# Editing a nanobody against a bacterial nucleotidyl transferase domain protein

The target is a bacterial polymerase nucleotidyl transferase domain-containing protein.

Target sequence: MNREKLVSTIKEILQSAGVKKAYLFGSFARDEKKYHDIDIAIKPPKEFSLLDLAHLENVLEGKTKKKIDLGTIDSIHPLVKQYARKDFVALL

Starting nanobody, numbered sequentially along the chain: QVQLQESGGGLVQAGGSLRLSCAASGSISSSYFMTWYRQAPGKQREWVATMTSSGAATYASSVEGRFTLSRDNAKNTVYLQMNSLKPEDTAVYYCNLLLGDDSYWGQGTQVTVSS

This is the structural model for those sequences.
């Protein structure tokens, strides 16, 4: 699956989970040929549980066949957020 | 495998109400997202609303306050209550289920809102 198909698949799944804001970051967002996982930050829908987040990560991994590191924008540590924000590519 | 059946569509005058159902046949024993989409003729498919297995519900801004999701766990069914319907709500409504690592679609139900 090429990058463009991966991105469109991720967008479609995030939308079907009710996510309205999401970003890529890290080496995949920078379009590096070598990356270990795909880093995704979302603003979770209201009342989104930890089980919903875990399930969403599982769907993303199953559909893309890639390792997904899914987190919420607010859960990113402030020091990491400072660096990660420079890489953010809007998905939704 | 899971099969989805939408129902409850029809013709209604503006200002009226309809309740759509999305019933899943088969065993649903894991987390899921159930989503309503709609598509009007000549337009792209539009996300409408999503419910999670934990009960979280999210709505598109165009329907918020008028449409409400609910569910019957015993019947594996999610309902979309559509109130204050407008001609702009005319579309084929599709349900989508993200279950495990798979995606399932129903065949759709027509909603027509006349002025």
């Amino acid at each position: 699956m090429n990058r463009e198909k991966l991105v469109s698949t991720i967008k479609e799944i995030l939308q079907s989970a009710g996510v309205k804001k999401a970003y890529l970051f890290g080496s995949f967002a920078r379009d590096e040929k070598k990356y270990h996982d795909i880093d995704i930050a979302i603003k979770p829908p209201k009342e989104f549980s930890l089980l919903d987040l875990a399930h969403l990560e599982n769907v993303l991994e199953g559909k893309t066949k890639k390792k997904i590191d899914l987190g919420t924008i607010d859960s990113i540590h402030p020091l990491v957020k400072q660096y990660a924000r420079k890489d953010f590519v809007a998905l939704l | 495998q899971v099969q989805l059946q939408e129902s409850g569509g029809g013709l209604v005058q503006a200002g009226g109400s309809l309740r759509l159902s999305c019933a899943a046949s088969g065993s649903i024993s894991s987390s899921y997202f159930m989503t309503w989409y709609r598509q009007a003729p000549g337009k792209q498919r539009e996300w409408v609303a999503t419910m999670t297995s934990s009960g979280a519900a999210t709505y598109a801004s165009s329907v918020e306050g008028r449409f409400t999701l609910s569910r019957d766990n015993a019947k594996n069914t999610v309902y979309l209550q559509m109130n204050s319907l407008k001609p702009e709500d005319t579309a084929v409504y599709y349900c989508n289920l993200l279950l495990g690592d798979d995606s399932y679609w129903g065949q759709g139900t027509q909603v027509t809102v006349s002025s």

All structures and effects of edits described here are inferred from computer predictions rather than measured.

## Step 1. Position 33

Changing F to R at position 33, in the binder's CDR1, ranks far lower than the starting design, which serves as the reference. F33 lies against target A17, F48, H55 and L56, whereas the variant cannot be placed reliably. A charged, flexible side chain probably makes a poor substitute for a phenyl ring on this largely nonpolar patch.

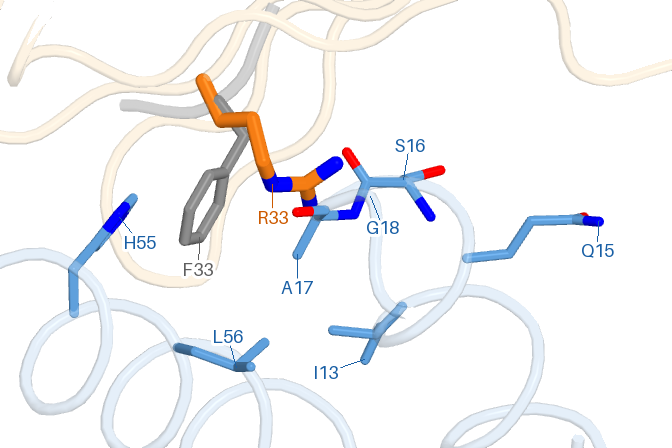
F to R at position 33, laid onto the reference pose near target A17, H55 and L56, with the old side chain gray, the new one orange and target residues blue. Only one of the repeated predictions is pictured each time, with dashes for its possible hydrogen bonds; the description keeps to bonds found in a majority of the models.

## Step 2. Position 50

T to H at position 50, in CDR2, is predicted to destabilize the complex greatly. T50 rests against target A17 and G18; with H, the binding geometry is uncertain. Such small target residues allow a close approach, which may leave no room for a ring.

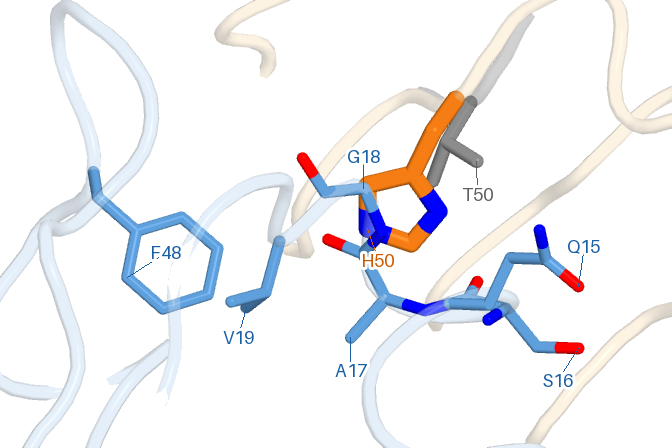
T to H at position 50, overlaid on the reference pose near target A17 and G18.

## Step 3. Position 98

With L to D at position 98, in CDR3, predicted affinity is much lower. L98 touches target S16, but the variant has no dependable placement. Burying a carboxylate where a hydrocarbon sat would plausibly cost favorable contacts with water.

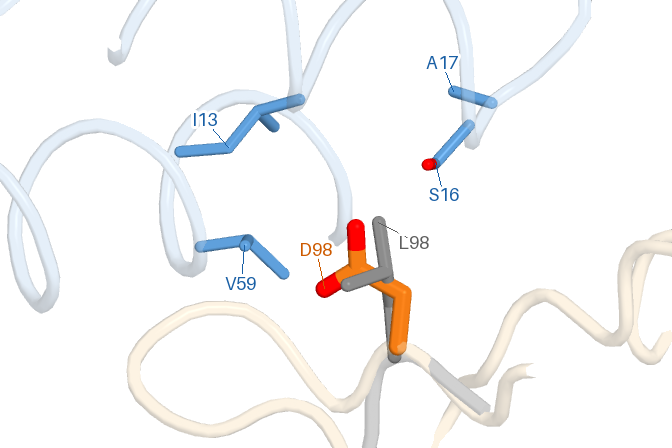
L to D at position 98, overlaid on the reference pose near target S16, A17 and V59.

## Step 4. Position 33

F to V at position 33 ranks far below the reference, and its orientation on the target is unresolved. V is nonpolar but probably too short to span the patch from target A17 to L56 as the ring does.

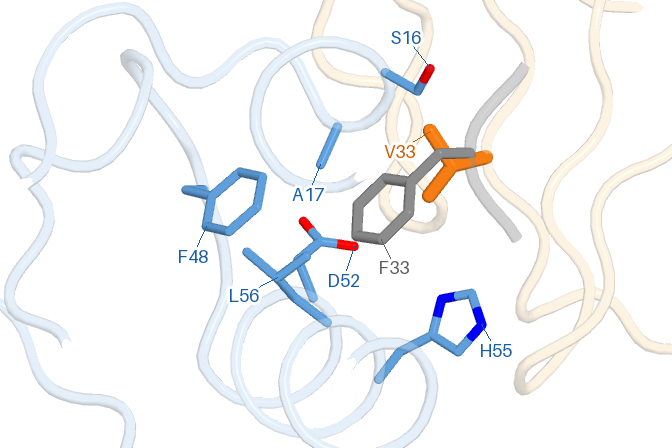
F to V at position 33, overlaid on the reference pose near target A17, F48, H55 and L56.

## Step 5. Positions 33 and 102

Together, F to I at position 33 and D to N at position 102 sharply lower predicted affinity. No reliable complex emerges. The first edit removes the ring, and the second neutralizes a CDR3 residue that grazes target K63. Ring loss could suffice, given step 4, but the effects are not separated.

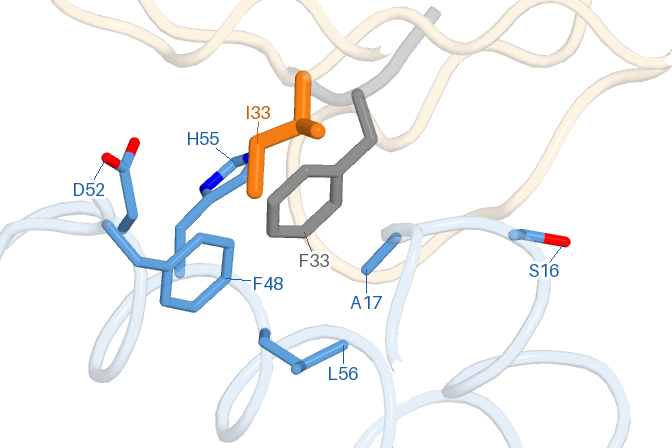
F to I at position 33, with target A17, F48, H55 and L56.

## Step 6. Position 54

S to V at position 54, in CDR2, ranks lower. S54 hydrogen-bonds to target D52, while the variant's contacts cannot be established. A branched, purely nonpolar side chain may sit poorly beside that carboxylate.

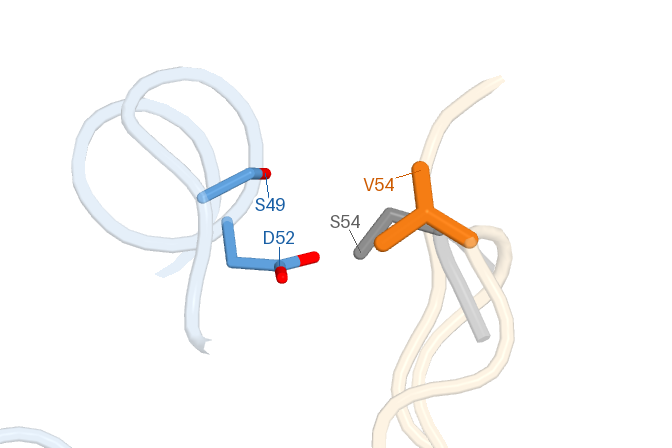
S to V at position 54, with target S49 and D52.

## Step 7. Position 54

S to E at position 54 leaves predicted affinity about the same. E54 gives up the hydrogen bond but lies against target L51 and D52, and binder L98 picks up target V59. These contacts may offset the loss, and the longer side chain may hold its charge clear of D52.

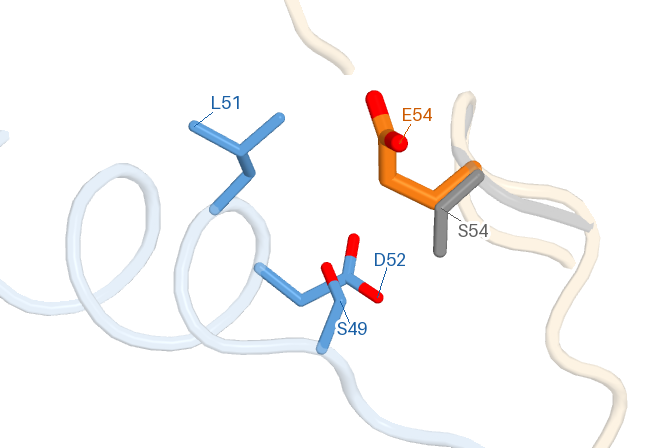
S to E at position 54, with target S49, L51 and D52.

## Step 8. Position 54

After S to H at position 54, the design ranks level with the reference. H54 touches target L51 instead of bonding to D52, and binder L98 loses target S16. The S54 hydrogen bond thus seems dispensable, so its loss alone is unlikely to explain step 6.

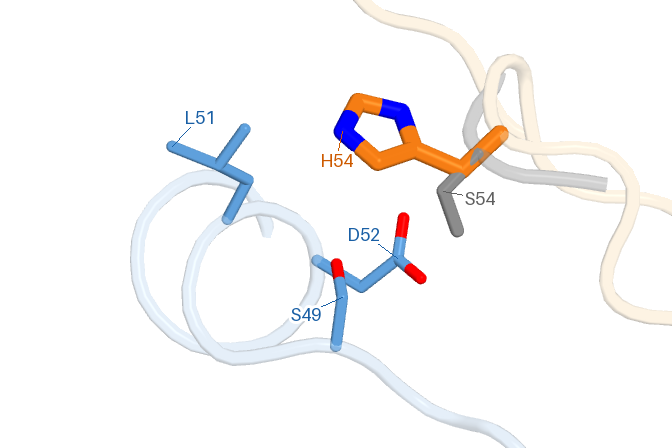
S to H at position 54, with target S49, L51 and D52.

## Step 9. Positions 33 and 102

Pairing F to L at position 33 with D to G at position 102 is predicted to destabilize the complex severely, leaving its geometry in doubt. L lacks the flat face that F presents to the target, while G removes the charge near target K63 and may loosen CDR3. Either could contribute.

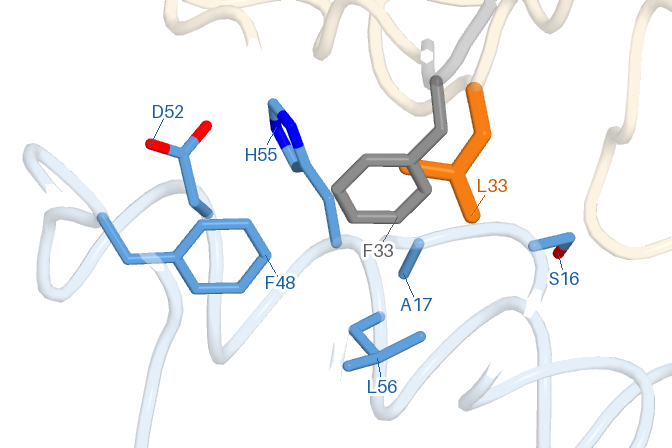
F to L at position 33, with target A17, F48, H55 and L56.

## Step 10. Position 58

T to F at position 58, in CDR2, ranks much lower. T58 meets P45 in a target loop, and the variant finds no convincing fit. Although aromatic rings often pair well with proline, this one may be too bulky for the space.

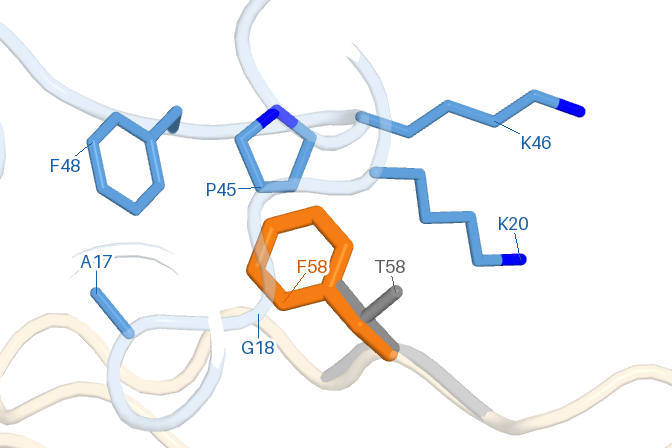
T to F at position 58, overlaid on the reference pose near target K20, P45 and F48.

## Step 11. Position 52

T to S at position 52, in CDR2, is predicted to stabilize the complex greatly, and the variant becomes the reference. Binder S52 keeps the hydrogen bond to target D52 but no longer presses against that residue or F48. Binder L98 gains target A17 and V59, and Y37 settles against target S16, although S31 loses its backbone hydrogen bond to target H55. Removing a methyl group may let the whole face seat better.

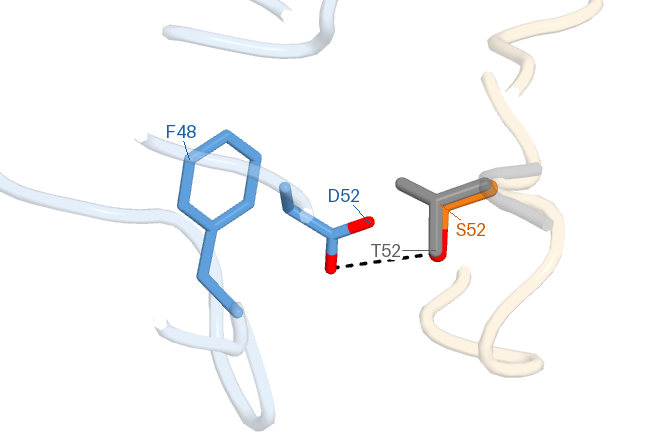
T to S at position 52, with target F48 and D52.

## Step 12. Positions 33 and 50

Combining F to Y at position 33 with T to S at position 50 ranks far lower. The variant has no trustworthy placement. Y adds a hydroxyl to a closely surrounded ring, now also touching target D52, while S removes a methyl group beside target A17 and G18. Both edits look conservative, and neither can be singled out.

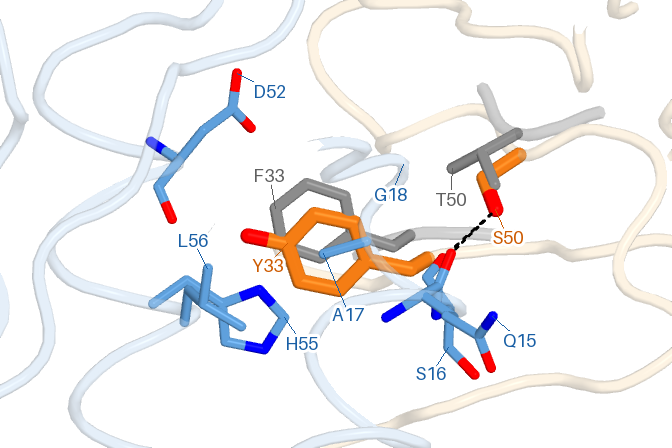
F to Y at position 33 and T to S at position 50, with target A17, G18, D52 and H55.

## Step 13. Positions 52 and 101

S to D at position 52 and D to L at position 101 together give much lower predicted affinity. The binder's orientation becomes uncertain. The first edit replaces a hydrogen-bond donor with a negative charge facing target D52, so repulsion is plausible. The second makes a CDR3 contact with target N58 and G62 nonpolar, and its share is unknown.

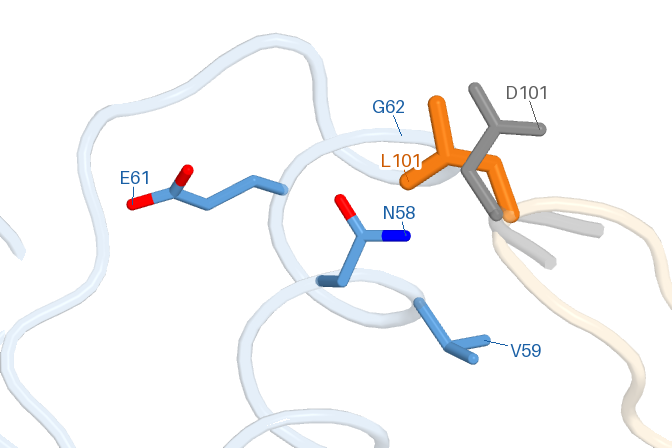
D to L at position 101, overlaid on the reference pose near target N58 and G62.

## Step 14. Position 99

L to Y at position 99, in CDR3, ranks higher and is carried into the reference. L99 only brushes target H55, and Y99 makes no lasting target contact. Elsewhere, binder S53 gains a hydrogen bond to target D52 and W105 meets target E12, while binder S31, F33 and Y37 lose their packing against target H55, L56 and S16, respectively. These exchanges do not clearly explain the gain, which may reflect a change in loop shape.

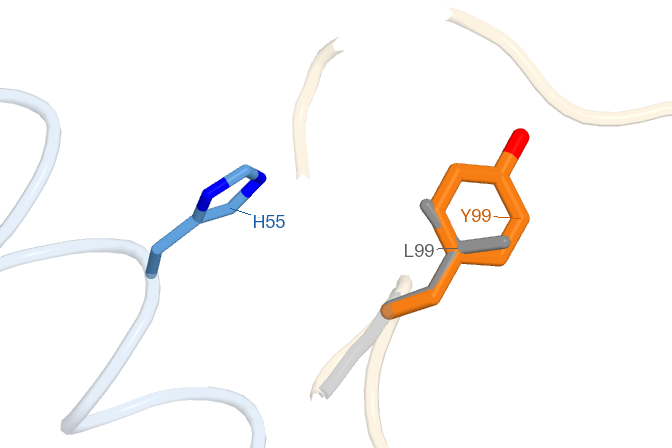
L to Y at position 99, with target H55.

## Step 15. Position 33

For F to H at position 33, predicted affinity is far lower. F33 contacts target A17, F48, D52 and H55, but the variant cannot be positioned with confidence. A flat ring alone seems insufficient, perhaps because H is smaller and more polar.

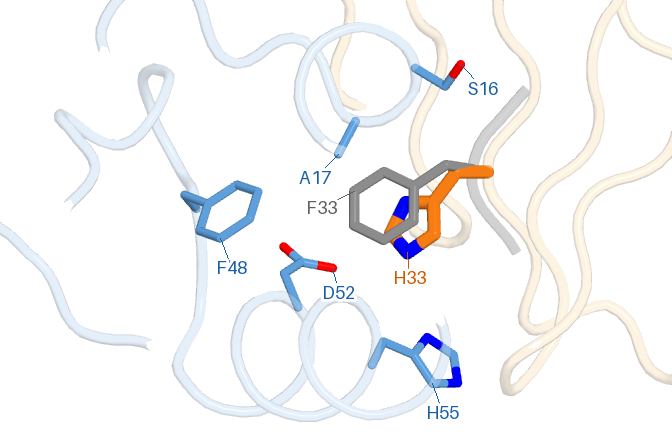
F to H at position 33, overlaid on the reference pose near target A17, F48, D52 and H55.

## Step 16. Positions 30 and 100

S to G at position 30 and G to E at position 100 are jointly predicted to stabilize the complex, and both join the reference. Position 30, in CDR1, makes no persistent target contact either way. In CDR3, G100 skims target H55, N58 and V59, whereas E100 hydrogen-bonds through its backbone to H55 and N58. Binder S31 regains target H55, while S53, A56 and D101 lose target D52, E47 and G62, respectively. The backbone bonds offer a plausible explanation, but neither edit is tested alone.

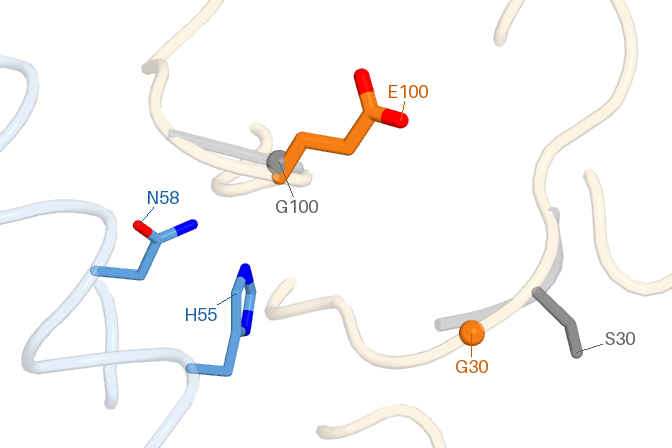
G to E at position 100 and S to G at position 30, with target H55 and N58.

## Step 17. Position 32

Y to F at position 32, in CDR1, ranks about the same, so the reference stands. Either ring makes only marginal contact with target H55, and binder A56 recovers target E47. The hydroxyl appears to contribute little.

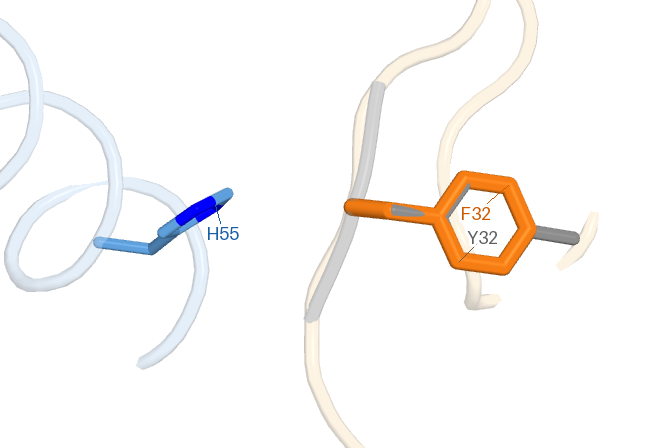
Y to F at position 32, with target H55.

## Step 18. Positions 98 and 102

L to H at position 98, with D to G at position 102, is predicted to destabilize the complex heavily. In the reference, L98 nestles against target S16, A17 and V59, and D102 forms a salt bridge with target K63. The variant has no well-defined fit. A more polar residue at 98 and the lost charge pair could both be costly.

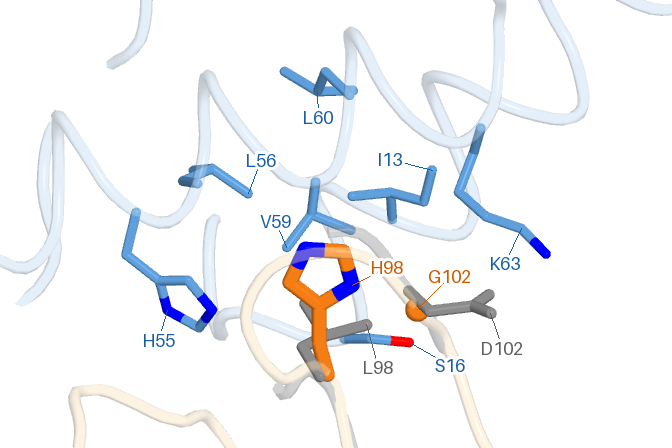
L to H at position 98 and D to G at position 102, overlaid on the reference pose near target S16, V59 and K63.

## Step 19. Position 54

S to R at position 54 leaves predicted affinity essentially unchanged, and the edit is not kept. S54 now makes only faint contact with target E47 and D52. R54 hydrogen-bonds to the E47 backbone and forms a salt bridge with D52. These bonds may gain little once the costs of shedding water and immobilizing a long side chain are paid.

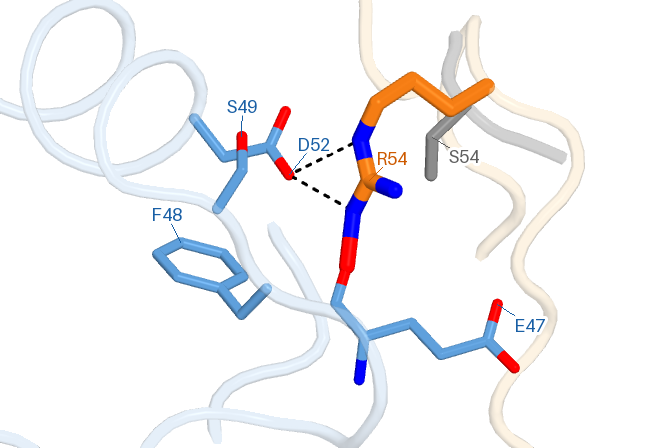
S to R at position 54, with target E47 and D52.

## What this target wants from a binder

The best design is the reference from step 16, which ranks far above the start and has a confidently predicted interface. It carries S to G at position 30, T to S at position 52, L to Y at position 99 and G to E at position 100.

Final sequence: QVQLQESGGGLVQAGGSLRLSCAASGSISGSYFMTWYRQAPGKQREWVATMSSSGAATYASSVEGRFTLSRDNAKNTVYLQMNSLKPEDTAVYYCNLLYEDDSYWGQGTQVTVSS

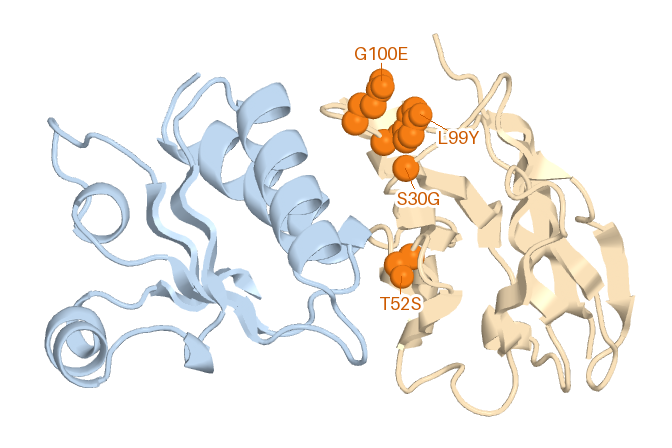
The final complex, with the target pale blue, the binder pale orange and side chains that differ from the start shown as orange spheres.

The predictions favor a nonpolar center: binder F33 against target A17, F48, D52 and H55, and binder L98 against target S16, A17 and V59. Every design replacing either ranks far lower, although several carry a second edit. Nearby, compact side chains are favored, with T at binder positions 50 and 58 and S at 52, even though S52 is not among the final design's main contacts.

Polar contacts surround this center. Binder T35, Y37 and N96 hydrogen-bond to target S16, and binder R45 pairs with target E12, though none of these positions is varied. In CDR3, the favored design has the E100 backbone bonded to target H55 and N58, D102 paired with target K63, and Y at 99, which seems to act indirectly. Position 54 accepts S, E, H or R with similar predicted affinity.

The predictions argue against replacing F33, adding charge or polarity at 98, putting rings at 50 or 58, placing V at 54 and, less certainly, setting a negative charge at binder position 52 opposite target D52.